Designing a minibinder for a putative pre-16S rRNA nuclease

The target is a putative pre-16S rRNA nuclease from the Patescibacteria group, or possibly one domain of it. Its site combines strands and loops near the start of the chain with helices near the end, offering greasy patches among charged side chains.

Target sequence: MSDKIVKYLGIDWGEKRIGLSLGDSENKIAIPFKVVIEIDEILSAVKEEDIDEIIIGEPLAMNGDLTNKDKYLFFLEELRAEVDLPVKAFDERLSSKAADALSGDKKTKASRDAVAAMLILQSFFDRNL

The starting binder has 63 residues and three helices: NDEFDEAVEKAIERLREFFEWLREGFSPEEAIEILRFLYRRASSPRIREFIRELLREVEEEAQ

Folding the sequences together gives this model.
Amino acid sequence: MSDKIVKYLGIDWGEKRIGLSLGDSENKIAIPFKVVIEIDEILSAVKEEDIDEIIIGEPLAMNGDLTNKDKYLFFLEELRAEVDLPVKAFDERLSSKAADALSGDKKTKASRDAVAAMLILQSFFDRNL
Amino acid sequence: NDEFDEAVEKAIERLREFFEWLREGFSPEEAIEILRFLYRRASSPRIREFIRELLREVEEEAQ
């Protein structure tokens, strides 16, 4: 085993927009990266950024049930089929609470999706690294 | 080691790109909270100093 730096892609999945974030095991900070619409853009990012592992949030409602469960699970299955690297689902409710603290009424929802992806990945770092 | 330095430089590059986006899409108060969130978690002195510079810029623009 080497002391290789692991490169992470964080994903905040939504039906219409997908937020992406980047981080690494050495610096342990997640940074918002971009917002995409299609899985092909994620595959491109994985190649371009030499991603080793994907952390994807579970879109949970306040009652704990998955929001858009069938669409989310289909996306997750498709993503796992397309990438040749680990994809770990992560409970994003802790991340959503931090995002609510940033709750301004900004109309650029795309910016918020990438920040949500940052919070997901950062929560993973905080608990696991 | 060169790999660690490259990771720090990449993170700074991504923060710079994010900062331009942040200035367009968020209020100064929101930008400050996001940057402070990142600052508290950054361990690299270079990354922390860079975030501190971004915070100063946002605070000056808020006047």

All structures and outcomes here are computed, and none comes from an experiment. Each variant is compared with the baseline, the best design so far. Edits always name binder residues.

The first variant is Gly25His + Ser44Glu. Gly25, in helix 1, grazes target Thr108 and Ser111, while Ser44, in a loop, grazes target Asn27. The predicted effect is strongly negative. No reliable pose emerges, and such faint original contacts do not explain why.

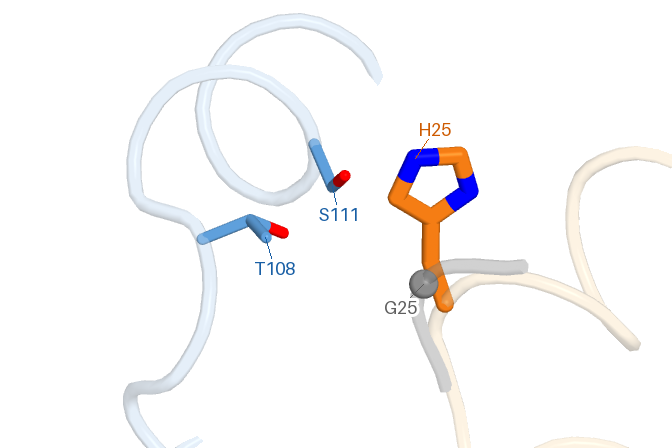
Gly25His near target Thr108 and Ser111, with the old side chain gray, the new one orange and target residues blue. These views use one predicted model apiece and draw its polar contacts as dashes; only those that persist from model to model count as bonds in the text.

Next comes Glu30Phe + Arg41Tyr, both in helix 2. Glu30 hydrogen-bonds to the backbone of target Gly104 and forms a salt bridge with target Arg112; Arg41 lies against target Gln122 and pairs with Asp126. This variant scores far below the baseline. Its placement is uncertain, perhaps because neutral rings cannot replace either salt bridge.

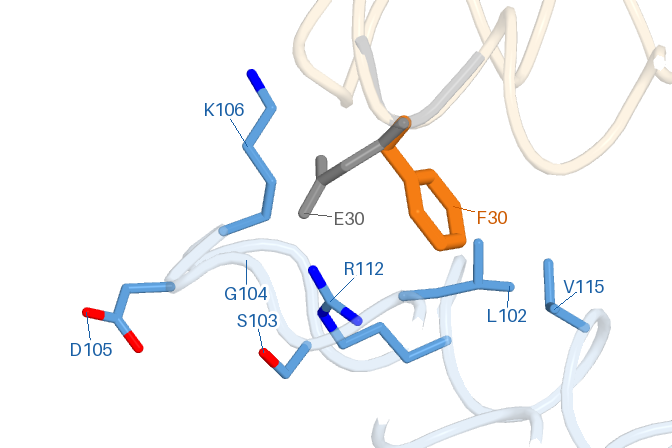
Glu30Phe laid onto the earlier design's pose, near target Gly104 and Arg112.

Glu33Trp + Phe37Thr also alters helix 2, where Glu33 rests on target Leu102 and Phe37 covers target Met118, Leu119 and Gln122. The pair is expected to reduce affinity sharply. Trp33 still meets Leu102, but Thr37 makes no lasting contact, and binder Ala42 leaves target Ile29. Threonine is probably too short for the patch the ring covered.

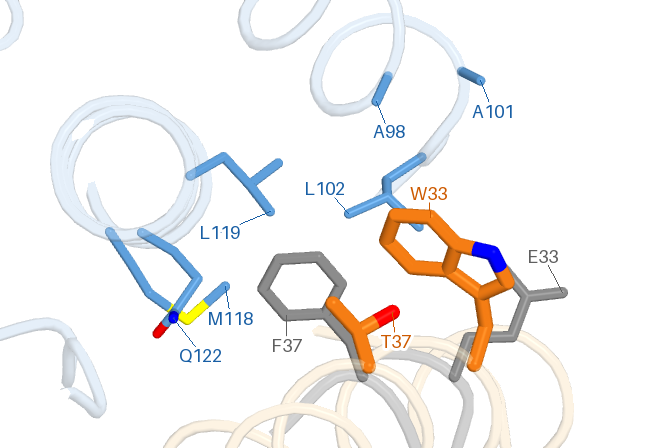
Glu33Trp + Phe37Thr beside target Leu102, Met118, Leu119 and Gln122.

Glu3Met + Phe37Leu changes that same ring along with Glu3, which in helix 1 touches target Ile5 and hydrogen-bonds to its backbone. The result scores far below the baseline. The model finds no convincing pose. Leucine may be an inadequate substitute for a broad ring, though the loss of Glu3 could also matter.

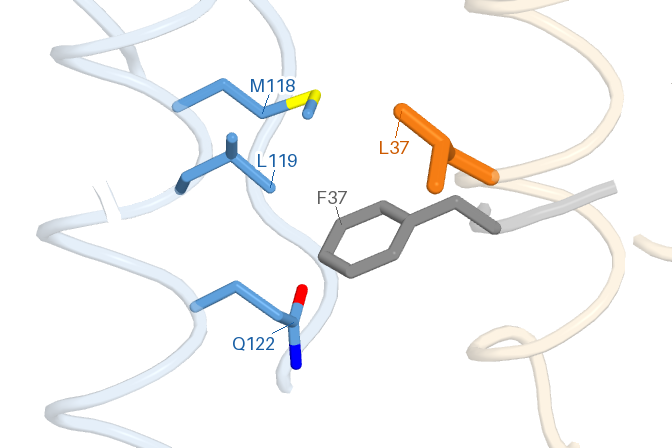
Phe37Leu with target Met118, Leu119 and Gln122.

In Glu3Phe + Arg14Ile + Phe26Lys + Leu38Ser, Glu3 again starts on target Ile5. Arg14, in helix 1, lies across target Leu22, Ile31 and Phe33 and pairs with Glu49. The loop residue Phe26 contacts target Ser111, Arg112 and Val115, and Leu38, in helix 2, meets target Met118. The predicted effect is heavily negative. No dependable pose remains, plausibly because a salt bridge and hydrophobic packing disappear together.

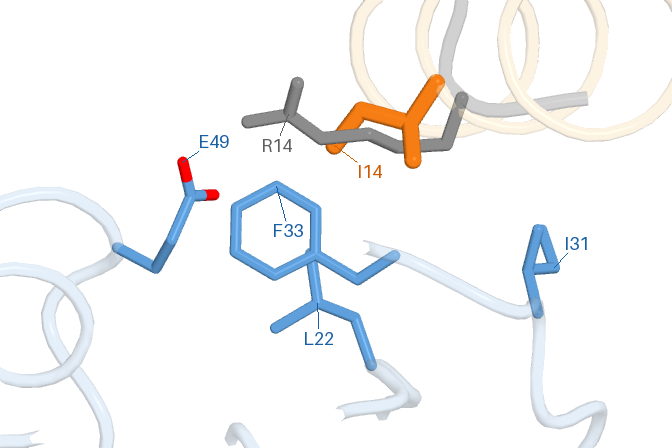
Arg14Ile laid onto the earlier design's pose, with target Leu22, Ile31, Phe33 and Glu49.

Phe4Ala + Leu15Phe + Phe18Lys + Ile34Gln replaces hydrophobic residues. In helix 1, Phe4 touches target Ile5 and Glu26, Leu15 target Ile31, and Phe18 target Pro32; in helix 2, Ile34 meets target Leu102. These edits are expected to reduce affinity greatly. The binder cannot be placed with confidence. Burying lysine and glutamine against nonpolar surface is a likely cost.

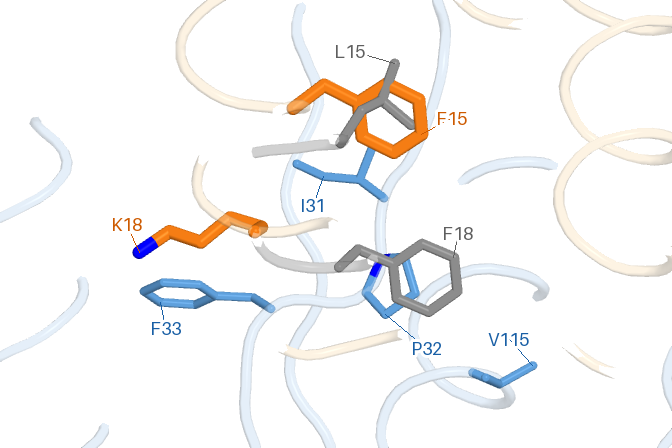
Phe18Lys and Leu15Phe near target Ile31, Pro32 and Phe33.

Glu30Leu + Arg41Tyr revisits the partners of target Arg112 and Asp126. It scores far below the baseline. Again the pose is unresolved. Since both variants with this pair of positions changed contain Tyr41, we cannot tell whether position 30 contributes to the drop.

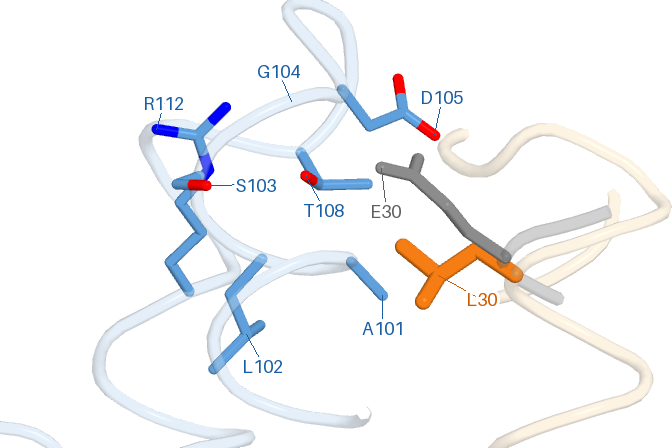
Glu30Leu near target Gly104, Asp105 and Arg112.

Leu15Ile + Phe26Gln + Ala42Glu + Ser44Ala alters the residues on target Ile31, on target Ser111, Arg112 and Val115, on target Ile29, and near target Asn27, respectively. The predicted effect is strongly negative. No trustworthy pose results; losing the ring at 26 or putting a charge beside Ile29 might be responsible.

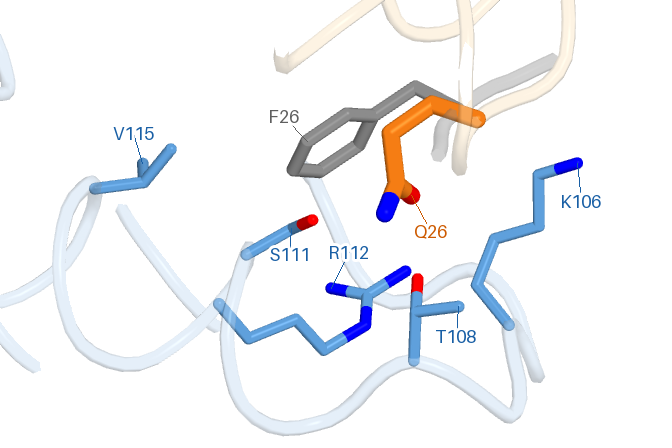
Phe26Gln laid onto the earlier design's pose, near target Ser111, Arg112 and Val115.

Ala7Lys + Phe26Gln + Ile34Leu + Leu38Ile follows. Ala7, in helix 1, makes a backbone hydrogen bond to target Asn27, while the others sit at target Val115, Leu102 and Met118, respectively. The combination falls far below the baseline in score. Its pose is uncertain. Gln26 recurs and is a suspect, although bulky lysine may also crowd position 7.

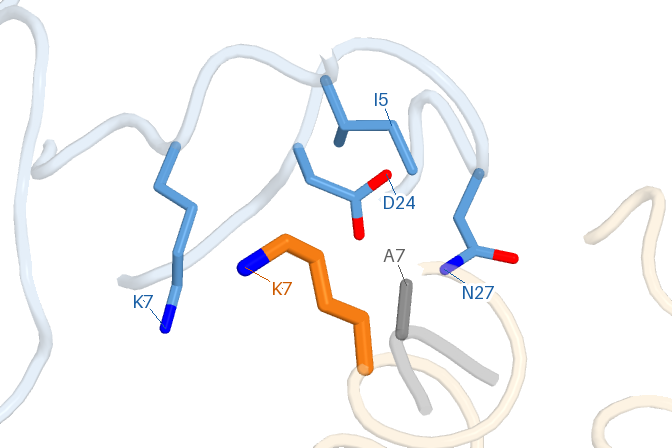
Ala7Lys near target Ile5, Lys7, Asp24 and Asn27.

With Arg41Glu + Ala42Ile, the edits fall on the partner of target Gln122 and Asp126 and on the adjoining loop residue touching target Ile29. A large reduction in affinity is expected. No clear pose is found. Reversing the charge would set glutamate against Asp126, which could turn attraction into repulsion.

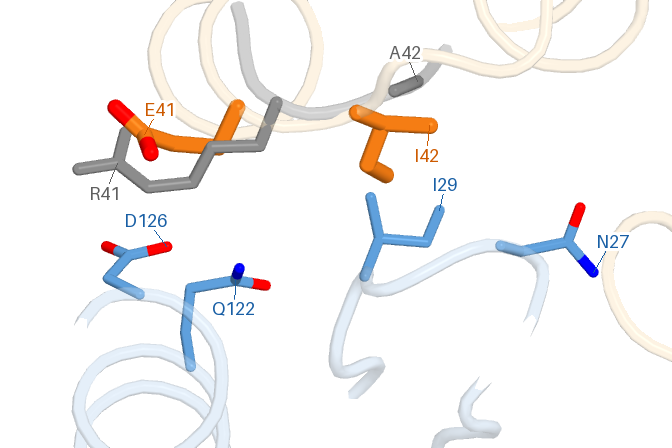
Arg41Glu + Ala42Ile laid onto the earlier design's pose, with target Asn27, Ile29, Gln122 and Asp126.

Glu3Gln + Phe18Ile + Phe26Tyr + Ser27Ala changes the residues on target Ile5, Pro32 and the Ser111 region, plus a loop serine with no stable contact. It scores far below the baseline. Gln3 stays on Ile5 without the hydrogen bond, Ile18 retains Pro32, and Tyr26 adds hydrogen bonds to the backbone of target Ser111 and Arg112. So much contact survives that the size of the drop is unexplained.

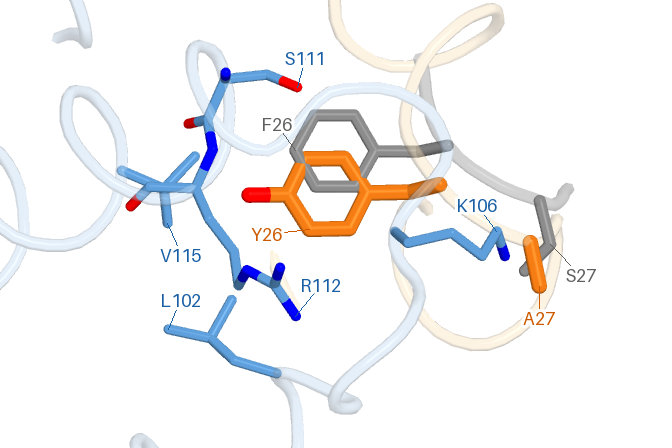
Phe26Tyr and Ser27Ala near target Lys106, Ser111, Arg112 and Val115.

Glu3Met + Phe18Met + Trp21Phe + Ile34Val also alters the contacts with target Ile5, Pro32 and Leu102. Trp21, in helix 1, touches target Val35, Ser111 and Ala114 and hydrogen-bonds to Ser111. The predicted effect is sharply negative. Met18 reaches target Ile31 as well as Pro32, but Met3 and Phe21 lose their hydrogen bonds, Phe21 leaves Val35, and Val34 leaves Leu102. Several small losses may add up.

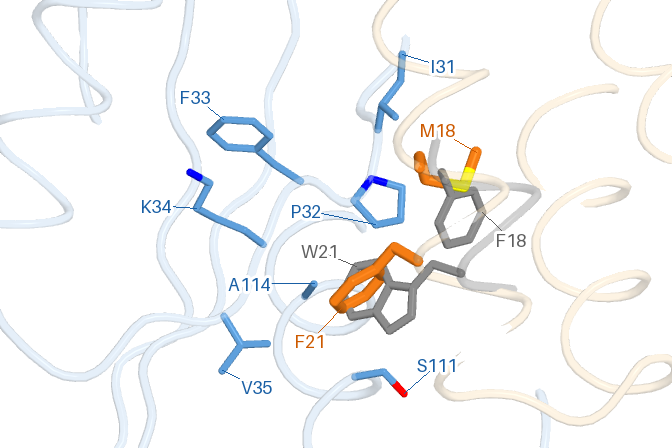
Trp21Phe and Phe18Met near target Ile31, Pro32, Val35, Ser111 and Ala114.

Arg14Lys + Glu30Ser edits the partners of target Glu49 and Arg112. It is expected to reduce affinity. Lys14 preserves the arginine's packing and salt bridge, while Ser30 gives up target Gly104 and Arg112 and, along with binder Ser27, hydrogen-bonds to target Asp105. That exchange may be unfavorable, but lysine could also fit less well.

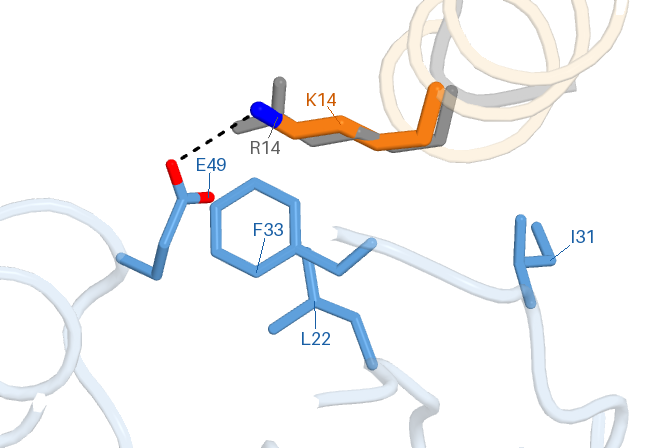
Arg14Lys with target Leu22, Ile31, Phe33 and Glu49.

Still working from the starting design, we reach Lys10Arg + Ala11Asn + Trp21Phe + Ser44Glu. In helix 1, Lys10 pairs with target Glu49, Ala11 only brushes target Asn27 and Ile31, and Trp21 sits at target Ser111; Ser44 is near target Asn27. The predicted effect is positive, and this becomes the baseline. Asn11 hydrogen-bonds to target Asp24 and Asn27 and rests on Ile31. Arg10 leaves Glu49 and approaches the like-charged target Lys7, Phe21 loses the tryptophan's hydrogen bond, and Glu44 stays peripheral. The asparagine's polar contacts are the likeliest gain, though no variant isolates them.

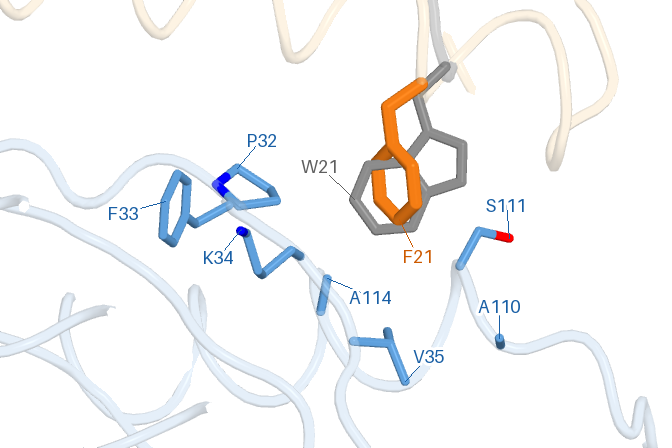
Trp21Phe near target Val35, Ser111 and Ala114.

On this baseline comes Ala7Asn + Leu15Ile + Gly25Ser + Glu44Lys. Leu15 rests on target Ile31, while Ala7 skims target Ile5, Asp24 and Asn27, Gly25 target Lys109 and Ser111, and Glu44 target Asn27. The variant scores below the baseline. Asn7 hydrogen-bonds to target Asp24 and Glu26, Lys44 bonds with target Glu26 and Asn27, and Ile15 keeps Ile31. However, binder Glu3, Phe4 and Phe21 all lose packing, so the added polar contacts may come at the expense of fit.

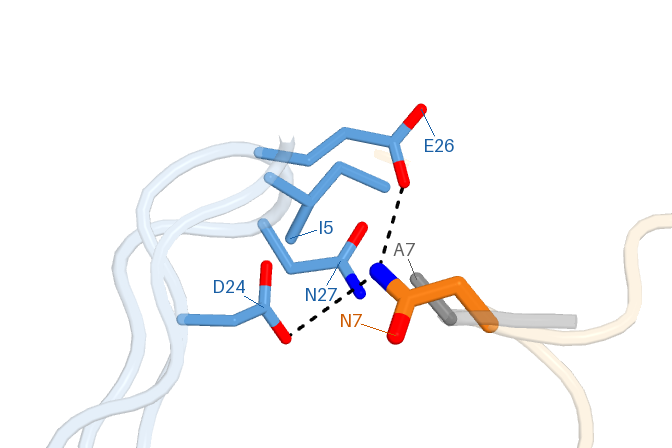
Ala7Asn with target Ile5, Asp24, Glu26 and Asn27.

Ile32Leu + Leu38Ile swaps isomers in helix 2. Ile32 has no persistent target contact, and Leu38 touches target Met118. The pair is expected to enhance affinity and is carried forward. Ile38 keeps Met118 and adds target Ile29, which binder Asn11 now touches too, while binder Phe21 leaves target Ala114. Branching nearer the backbone may suit this nonpolar spot, although Leu32 could help from outside the interface. Ile38 also appeared in a much poorer variant, so it cannot guarantee a gain.

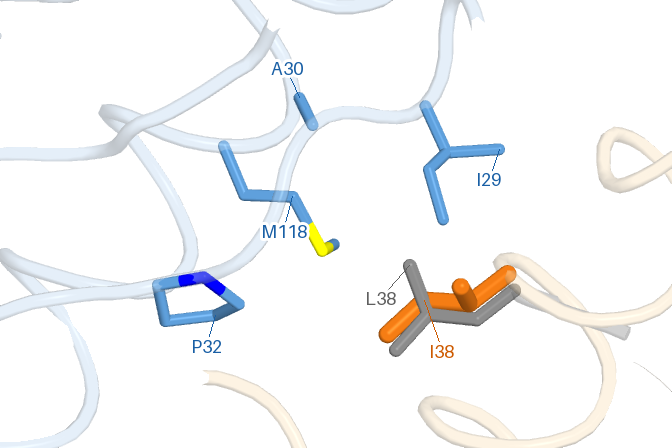
Leu38Ile with target Ile29, Ala30, Pro32 and Met118.

Glu13Arg + Gly25His changes helix 1, where Glu13 has no regular partner and Gly25 just reaches target Ser111. This variant scores above the baseline and replaces it. Arg13 forms a salt bridge with target Glu49, His25 settles against Ser111, and binder Arg10 now pairs with target Asp24 and lies along Lys7. Replacing an acid with a base near Glu49 probably helps. His25 and Glu44 together fared very badly in the first variant, so their effect evidently depends on the surrounding sequence.

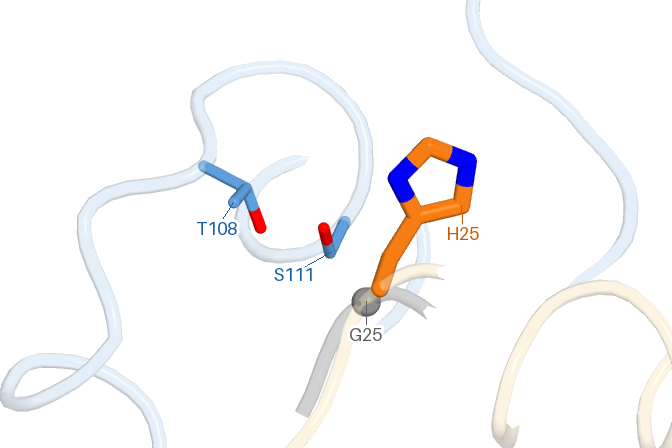
Gly25His beside target Thr108 and Ser111.

Ser27Thr + Arg40Glu alters a loop residue that grazes target Lys106 and a helix 2 residue with no steady partner. The predicted effect is neutral, and the baseline stays. Neither new side chain holds a target contact, which probably explains the indifference.

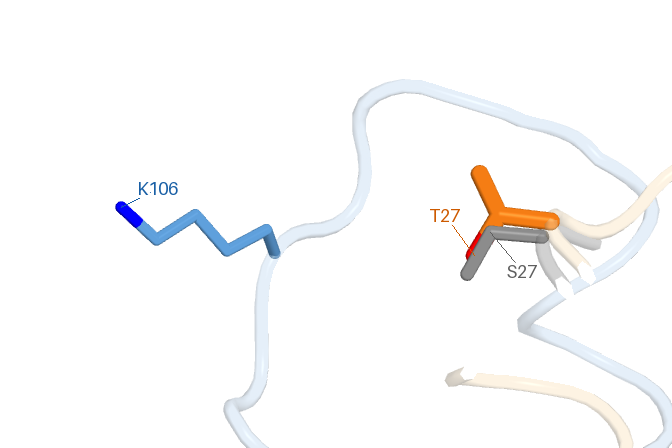
Ser27Thr near target Lys106.

The best design therefore carries Lys10Arg + Ala11Asn + Glu13Arg + Trp21Phe + Gly25His + Ile32Leu + Leu38Ile + Ser44Glu. It scores far above the start, with a confidently predicted interface.

Final sequence: NDEFDEAVERNIRRLREFFEFLREHFSPEEALEILRFIYRRASEPRIREFIRELLREVEEEAQ

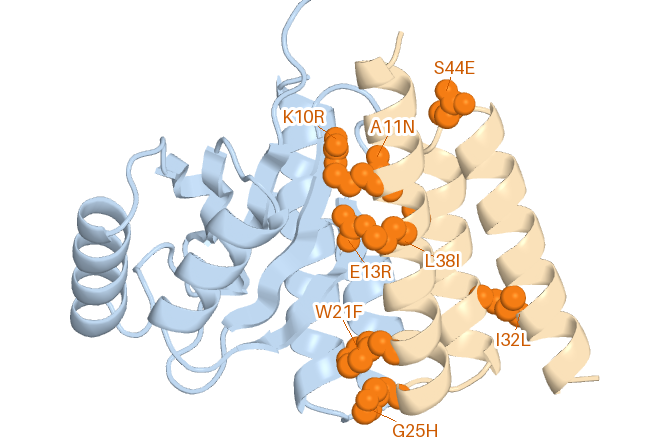
The final complex, with the target pale blue, the binder pale orange and side chains that differ from the start as orange spheres.

For this target, the predictions favor a hydrophobic center: binder Leu15 and Phe18 on target Ile31 and Pro32, Phe26 on target Ser111 and Val115, Phe37 on target Met118, Leu119 and Gln122, and Ile38 on target Ile29 and Met118. Rings at binder positions 21 and 25 meet target Ser111, while binder Glu3 and Phe4 hold target Ile5. Along helix 1, they favor arginines at 13 and 14 facing target Glu49, arginine at 10 facing target Asp24, and asparagine at 11 bonding to target Asp24 and Asn27.

The predictions argue against replacing the phenylalanines at 18, 26 and 37, especially with small or polar residues. They also favor keeping binder Glu30 and Arg41, although their original salt bridges are absent from the final model. Because every variant combines edits, these preferences are inferences, and extra hydrogen bonds alone do not ensure better predicted binding.